The target is a bacterial DUF504 domain-containing protein, or possibly one domain of it: MEAGSIIILNLQDPREKIIGKLLAISPSGITIKGVDVNSFNDWMKQFTHKQTAAIIFPTTVFFPLHRVVSCYLDENMGDVPSFSSQFKVKTKREITKVL

The starting binder is a nanobody: QVQLVETGGGLVQAGGSLRLSCAASGSTFSTYTMGWFRQAPGKEREFVATISRSGSSTYYADSVKGRFTISRDNGKNMVYLQMHSLKPEDTAIYYCAARRGLLSAAPSYYQYWGQGTQVTVSS

Here is the predicted structure of the unmutated complex.
Amino acid sequence: MEAGSIIILNLQDPREKIIGKLLAISPSGITIKGVDVNSFNDWMKQFTHKQTAAIIFPTTVFFPLHRVVSCYLDENMGDVPSFSSQFKVKTKREITKVL
Amino acid sequence: QVQLVETGGGLVQAGGSLRLSCAASGSTFSTYTMGWFRQAPGKEREFVATISRSGSSTYYADSVKGRFTISRDNGKNMVYLQMHSLKPEDTAIYYCAARRGLLSAAPSYYQYWGQGTQVTVSS
């Protein structure tokens, strides 16, 4: 797992789930540019010809390691498409180009 | 589990300035993304500005960009909206709002709201 990879970050205290681009990983924590998973569909809609004003904004954020439950690559899992694949189908854009 | 109280509203002439404050209580303030929204009579609630948990990222509605500045002080559990070059169309009730999550301009993403403070800009 290296910088530039699209990852899913599960967090605790409070519970959060982020889909985004890994910017840095260290013993102290993880820096990611992304959106909340629960906002992902609304974020994709911003790239359609019907979208007028942006309402979801990718954010660069550092999370200290004690908040991290897991960090894993955004990949297809059997018949379940990755967030990156869903993004490409819905928006006709590569997720890596907008993060 | 966070309570929000806005202050600093009032009457001001066009071209003037005001600073709104939002005091937060109840739970850990630094875990919340914060926003300012406003509502004029007969209109829908409109996004003004939002700020990340640390204060490092901000986003503004186009109508206020360059005139308004959102900031926060996590040590004092405060969010601010500094308003300059006020116009009559800025007249509204201004609301402070909080959410768990990253930045958003949509009111439906915000779980906690203050009662609002009136800002009136006369010509």

Residues are numbered sequentially along each chain, without an antibody numbering scheme. Every structure and outcome here comes from computation on modelled interfaces, and nothing has been measured in the laboratory.

The site on the target combines a largely nonpolar strand surface (Ile18, Gly34, Val35, Thr59, Val61, Phe63) with a hydrophobic loop running from Ala54 to Pro58. The target also presents two acidic strand residues, Glu16 and Asp36, a loop carrying Pro14, and a helical stretch with Asn38, Ser39 and Asp42.

The nanobody engages mainly through CDR3. Its Leu102 lies against target Ile18, Val35, Asp36 and Thr59, with a backbone hydrogen bond to Asp36. Binder residues 103 to 106 follow the target loop at Ile55 and Phe57, while binder Tyr109 rests on target Ser39 and Ile56 and hydrogen-bonds to Asp42. Salt bridges join binder Arg99 to target Asp36 and, from CDR2, binder Arg53 to target Glu16.

## Design 1: T33S and A106I

Replacing T33S in CDR1 together with A106I in CDR3 is predicted to be advantageous. Binder Ala106 touches only target Ile55, whereas the longer isoleucine keeps that contact and reaches Asp42 as well. Elsewhere, binder Phe47 and Thr50 come to rest against target Phe57, and binder Tyr59 gains a hydrogen bond to the backbone of target Pro58.

Position 33 makes no persistent target contact as either residue. The extra packing at 106 is the more obvious explanation, although an indirect effect of the serine cannot be excluded. Both replacements enter the working design.

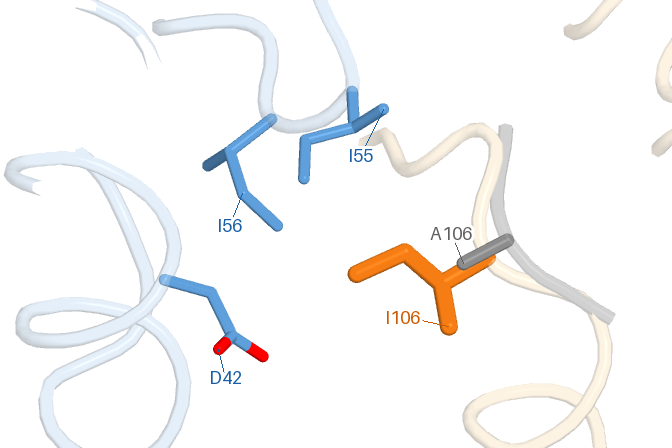
A106I beside target Asp42, Ile55 and Ile56, with the old side chain in gray, the new one in orange and target residues in blue. Each close-up shows one of several predicted models, with close polar atoms joined by dashes; the text goes by what most predictions agree on, which may be fewer bonds.

## Design 2: S56G and R100I

With S56G and R100I, predicted affinity rises again. Binder Arg100 leans on target Pro14 without forming a salt bridge. Isoleucine covers both Pro14 and Glu16, and binder Thr31 now meets that proline too. A compact nonpolar group plausibly suits a spot where the arginine serves mainly as packing surface. Position 56 in CDR2 has no stable contact before or after, but its contribution is not separated out. Both replacements are carried forward.

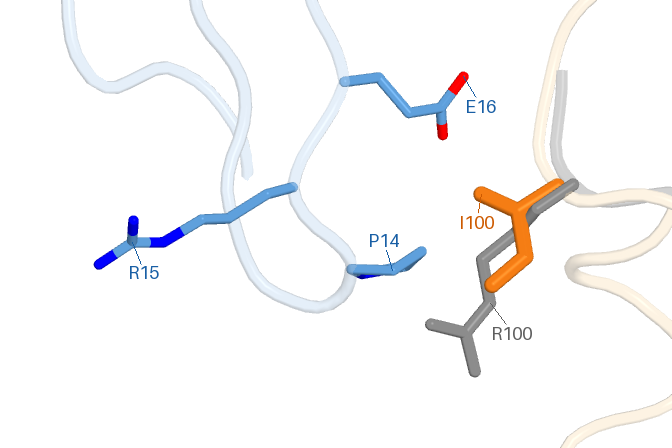
R100I next to target Pro14, Arg15 and Glu16.

## Design 3: L103A and Y109Q

The pair L103A and Y109Q ranks far lower than the working design and is not kept. Binder Leu103 normally sits against target Phe57 and Thr59 and shares a main-chain hydrogen bond with Phe57. Alanine removes most of that side chain, while glutamine at 109 gives up the ring lying on target Ser39 and Ile56. The variant cannot be placed reliably on the target, so lost packing is an inference from the old contacts.

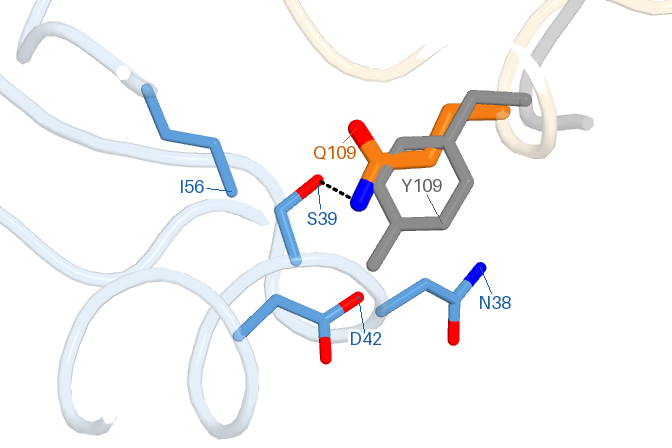
Y109Q with target Asn38, Ser39, Asp42 and Ile56.

## Design 4: G101K and L103M

Combining G101K with L103M sends computed binding sharply down, and no dependable arrangement of the complex emerges. Binder Gly101 only grazes target Glu16 and Asp36. A lysine might look complementary to those acids, but it also needs room and restricts the backbone more than glycine does. Methionine is hydrophobic, yet more flexible than leucine, and may fit target Phe57 less well. Either could be responsible, and neither is retained.

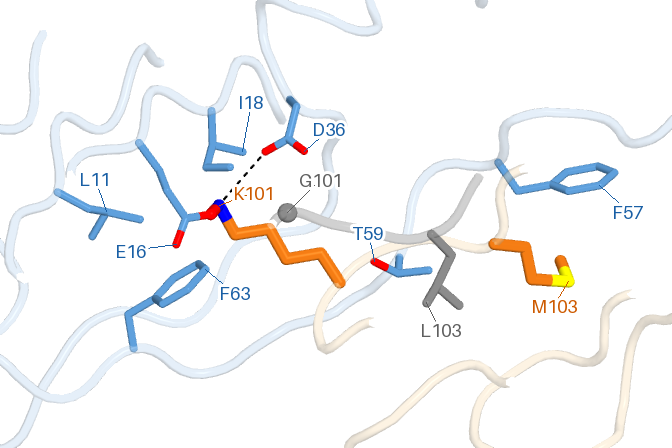
G101K and L103M among target Glu16, Ile18, Asp36, Phe57 and Thr59.

## Design 5: L103F and Y109F

Two phenylalanines, L103F and Y109F, are predicted to be severely damaging. Binder position 109 keeps its ring but loses the hydroxyl, the likely donor to target Asp42. At 103, a broad, rigid ring has to fit where leucine meets target Phe57 and Thr59. With no trustworthy model of the bound variant, these remain possible causes. The working design is unchanged.

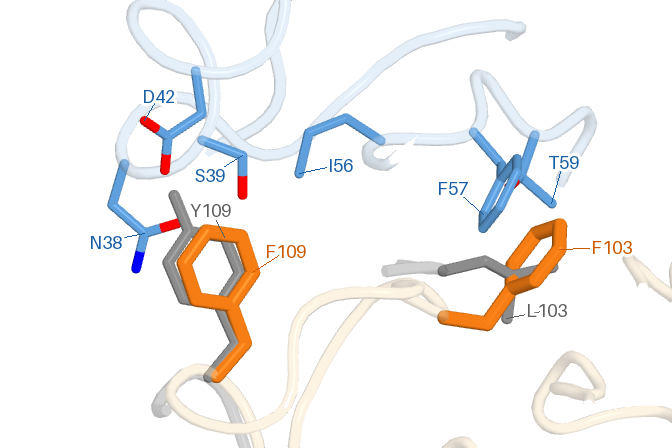
L103F and Y109F, laid onto the earlier design's pose, near target Ser39, Asp42, Phe57 and Thr59.

## Design 6: R53H and L102W

After R53H and L102W, predicted affinity falls steeply. Histidine is shorter than arginine and mostly neutral, so it probably forfeits the salt bridge to target Glu16, even if it eases the repulsion between binder Arg53 and nearby target Arg67. Tryptophan may be too bulky for the place Leu102 occupies against target Ile18 and Val35. The binding geometry is too uncertain to check either idea, and both replacements are dropped.

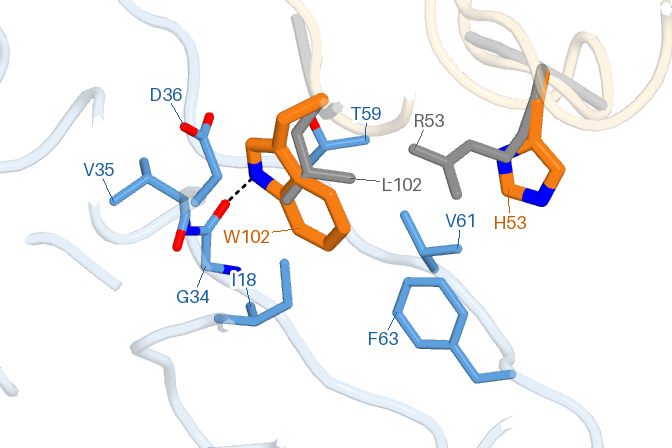
R53H and L102W with target Ile18, Val35, Asp36, Thr59 and Phe63.

## Design 7: R99W and L102W

Here L102W is paired with R99W, and the result is far inferior by the score. Tryptophan at binder position 99 cannot reproduce the salt bridge to target Asp36, and again the nanobody finds no convincing position. The recurrence casts suspicion on Trp102, but each design carrying it also removes a salt-bridging arginine, so its own cost is unknown. Arg99 and Leu102 stay in the working design.

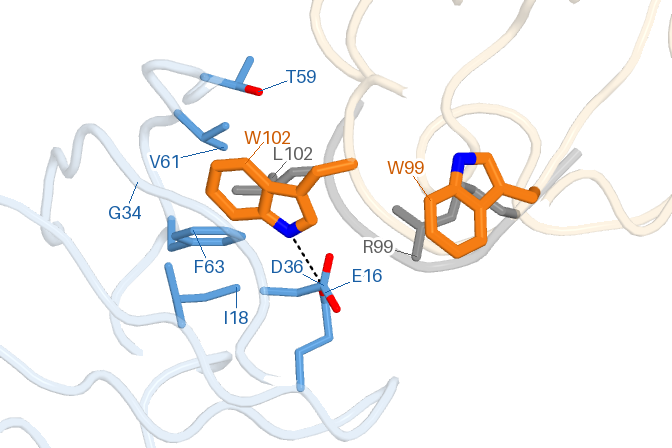
R99W and L102W alongside target Glu16, Ile18, Asp36, Thr59 and Val61.

## Design 8: I106S and Y109Q

The polar replacements I106S and Y109Q rank much lower and are discarded. In the working design, Ile106 and Tyr109 together cover the target from Ile55 and Ile56 to Ser39 and Asp42. Serine and glutamine offer less nonpolar surface and are costlier to remove from water. That would plausibly loosen this end of CDR3, although the modelled complex is too doubtful to show new contacts.

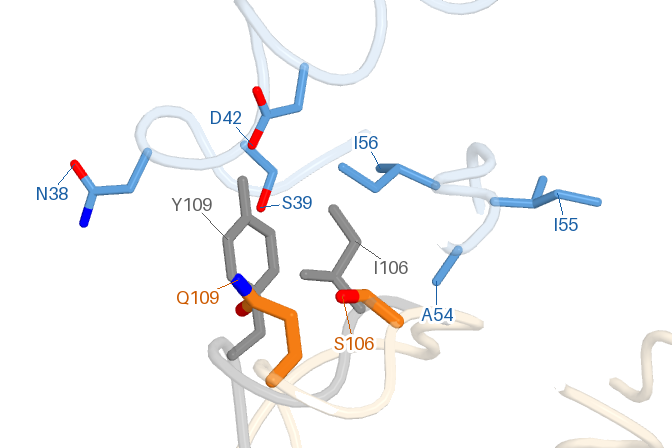
I106S and Y109Q facing target Ser39, Asp42, Ile55 and Ile56.

## Design 9: S57L and L102I

With S57L and L102I, computed binding goes down a long way, leaving no credible bound structure. Isoleucine matches leucine in size but branches closer to the backbone, which could disturb both the packing at binder position 102 and its hydrogen bond to target Asp36. Binder Ser57 only brushes target Thr59 and Thr60, and a leucine could crowd that edge. The two effects cannot be separated, and neither replacement is adopted.

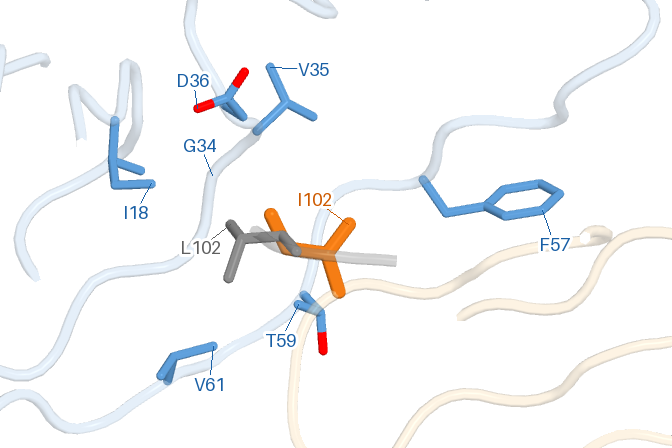
L102I against target Ile18, Val35, Asp36 and Thr59.

## Design 10: T31F and A105I

Enlarging two side chains through T31F and A105I is predicted to be highly damaging. Binder Ala105 nestles against target Ile55 and Phe57, close enough for a main-chain hydrogen bond with Ile55. A branched side chain might push those backbones apart, and phenylalanine might equally overfill the contact between binder Thr31 and target Pro14. The variant's placement is unresolved, and the working design keeps the smaller residues.

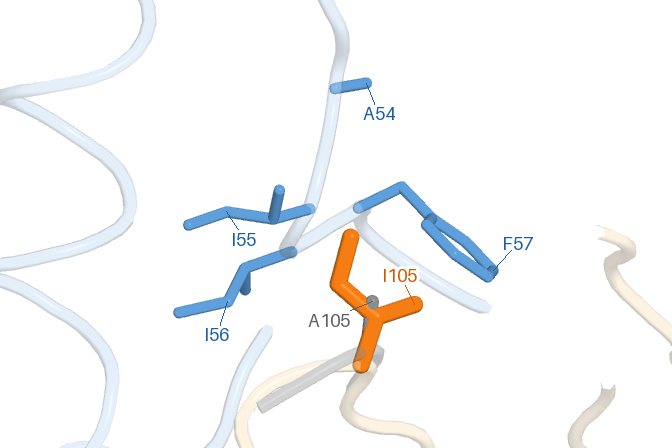
A105I beside the target loop from Ala54 to Phe57.

## Design 11: S104T and I106L

The conservative pair S104T and I106L ranks higher and becomes part of the working design. Binder Thr104 preserves the serine's hydrogen bond to the backbone of target Ile55, and Leu106 touches target Asp42 and Ile55 just as isoleucine does.

The visible difference is at binder Tyr109, which leaves target Ile56, settles against Asn38 and hydrogen-bonds to that residue's backbone. The contacts at the replaced positions do not explain the gain, but their altered shapes may let the tyrosine sit better against the target helix.

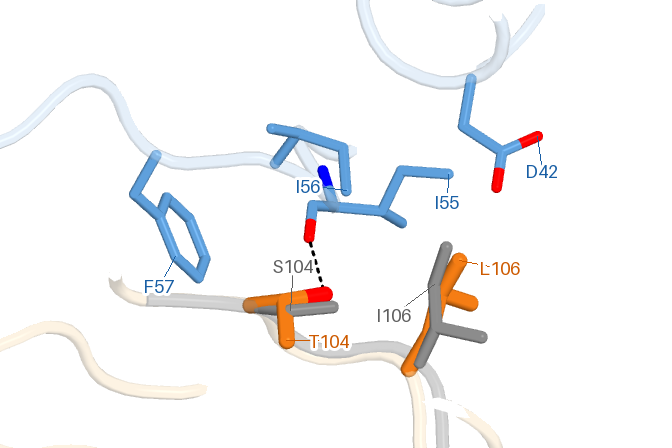
S104T and I106L with target Asp42, Ile55, Ile56 and Phe57.

## Design 12: I100L and G101W

Introducing I100L and G101W makes predicted affinity fall. Binder Trp101 looks impressive: it hydrogen-bonds to target Glu16 and spreads over Ile18, Gly34, Val35, Asp36, Thr59, Val61 and Phe63. Other CDR3 residues also gain contacts with target Ile56 and Thr59.

However, binder Leu100 scarcely reaches target Pro14, binder Thr31 loses that proline, and binder Phe47 and Thr50 come away from target Phe57. Accommodating the tryptophan may shift the nanobody at the expense of these supports, though the leucine could share the blame. The pair is set aside.

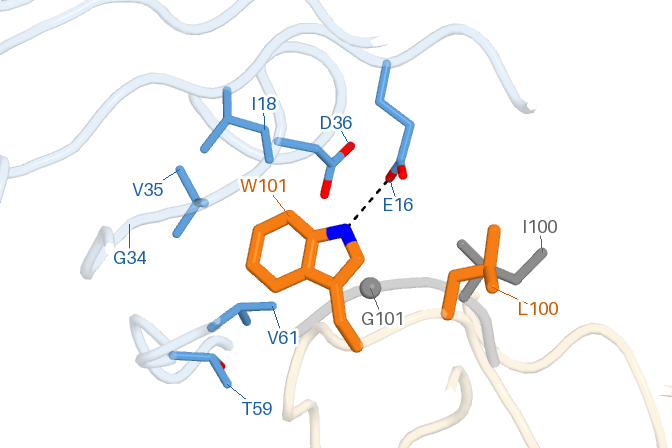
I100L and G101W, with the old binder laid onto the new pose, near target Glu16, Ile18, Asp36, Thr59 and Val61.

## Design 13: I100V and L103Y

A design carrying I100V and L103Y is greatly inferior by the score and is not taken forward. Valine shortens the side chain that covers target Pro14 and Glu16, while tyrosine brings a large ring with a polar tip toward target Phe57 and Thr59. No reliable contacts can be read from the model. The result is consistent with a preference for leucine's shape at binder position 103, without isolating it.

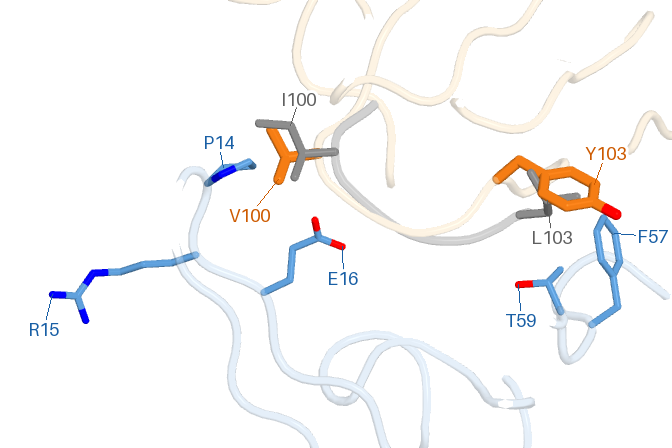
I100V and L103Y near target Pro14, Glu16, Phe57 and Thr59.

## Design 14: T104S and L106A

T104S and L106A restore the starting residues at these positions, and computed binding goes down. Binder Ser104 still hydrogen-bonds to the backbone of target Ile55, but Ala106 no longer reaches target Asp42. Binder Tyr109 also shifts its packing from target Asn38 back to Ile56. Together with the first design, this suggests that a larger aliphatic residue helps at 106, although both comparisons include a second replacement. The working design retains Thr104 and Leu106.

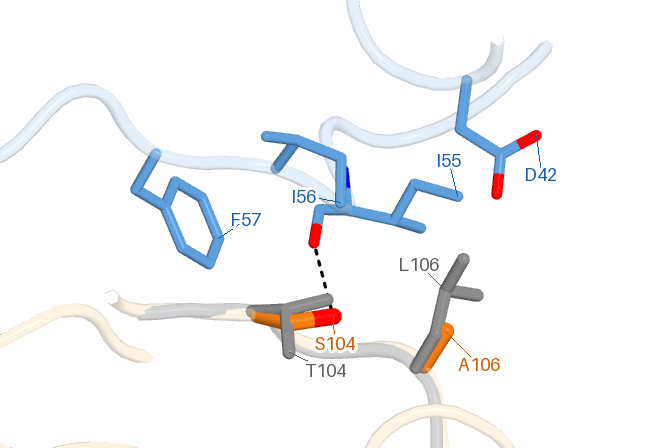
T104S and L106A next to target Asp42, Ile55, Ile56 and Phe57.

## Design 15: G101Y and L103I

With G101Y and L103I, the nanobody ranks far lower, and its position on the target is poorly defined. Tyrosine adds considerable bulk where glycine skims target Glu16 and Asp36. Isoleucine moves a branch next to the binder backbone that pairs with target Phe57. Either might distort the middle of CDR3, and the working design stays as it is.

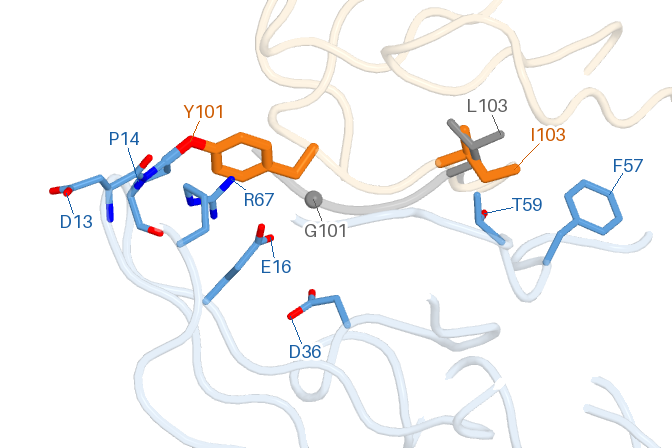
G101Y and L103I with target Pro14, Glu16, Asp36, Phe57 and Thr59.

## Design 16: L102F and L103A

Together, L102F and L103A are predicted to be damaging. Binder Phe102 keeps the leucine's contacts, including the backbone hydrogen bond to target Asp36, and extends to Gly34 and Val61. Binder Ala103 keeps its main-chain bond to target Phe57 but loses the packing against Phe57 and Thr59, and binder Phe47 also parts from that ring. A phenyl group can therefore be accommodated at 102 in this model, and the likelier cost is the thinner cover over target Phe57. Neither replacement is kept.

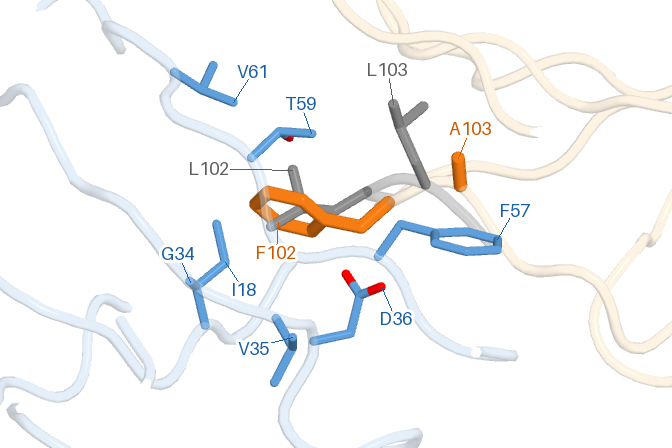
L102F and L103A among target Ile18, Gly34, Asp36, Phe57, Thr59 and Val61.

## The final design and what the target favors

The best sequence overall is design 11, which carries T33S, S56G, R100I, S104T and A106L relative to the start. It ranks far higher than the starting nanobody, and its interface is predicted with confidence.

Its sequence is: QVQLVETGGGLVQAGGSLRLSCAASGSTFSTYSMGWFRQAPGKEREFVATISRSGGSTYYADSVKGRFTISRDNGKNMVYLQMHSLKPEDTAIYYCAARIGLLTALPSYYQYWGQGTQVTVSS

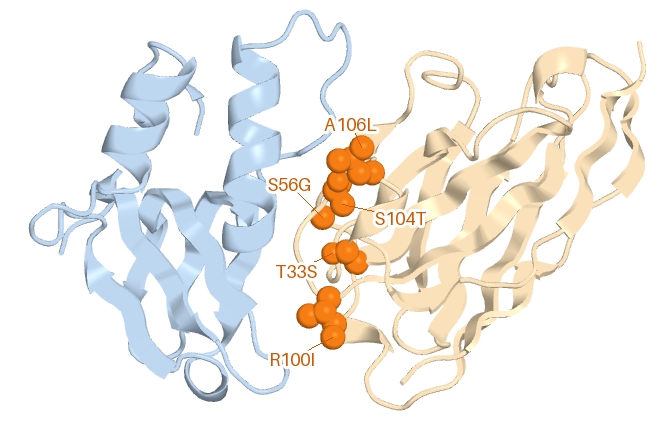
The whole final complex, with the target in pale blue, the binder in pale orange and the side chains that differ from the start as orange spheres.

The predictions favor a CDR3 that fits closely along the target, with backbone hydrogen bonds from binder positions 102, 103 and 105 to target Asp36, Phe57 and Ile55, respectively. The preferred binder core is Gly101, Leu102, Leu103 and Ala105, with small residues flanking the leucines that supply the packing. Around it, the favored choices are isoleucine at 100 against target Pro14, a small hydroxyl-bearing residue at 104, and a substantial aliphatic residue at 106 spanning target Ile55 and Asp42.

The higher-ranking designs also keep binder Arg53 and Arg99 opposite the target's acids, Tyr109 against its helix, and binder Phe47, Thr50 and Tyr59 around target Phe57. Because replacements come in pairs, these individual preferences are inferences. On that basis, the predictions argue against removing those arginines or Tyr109, reshaping the central leucines, or adding bulk at 101 or 105, even where a larger side chain offers more contact with the target.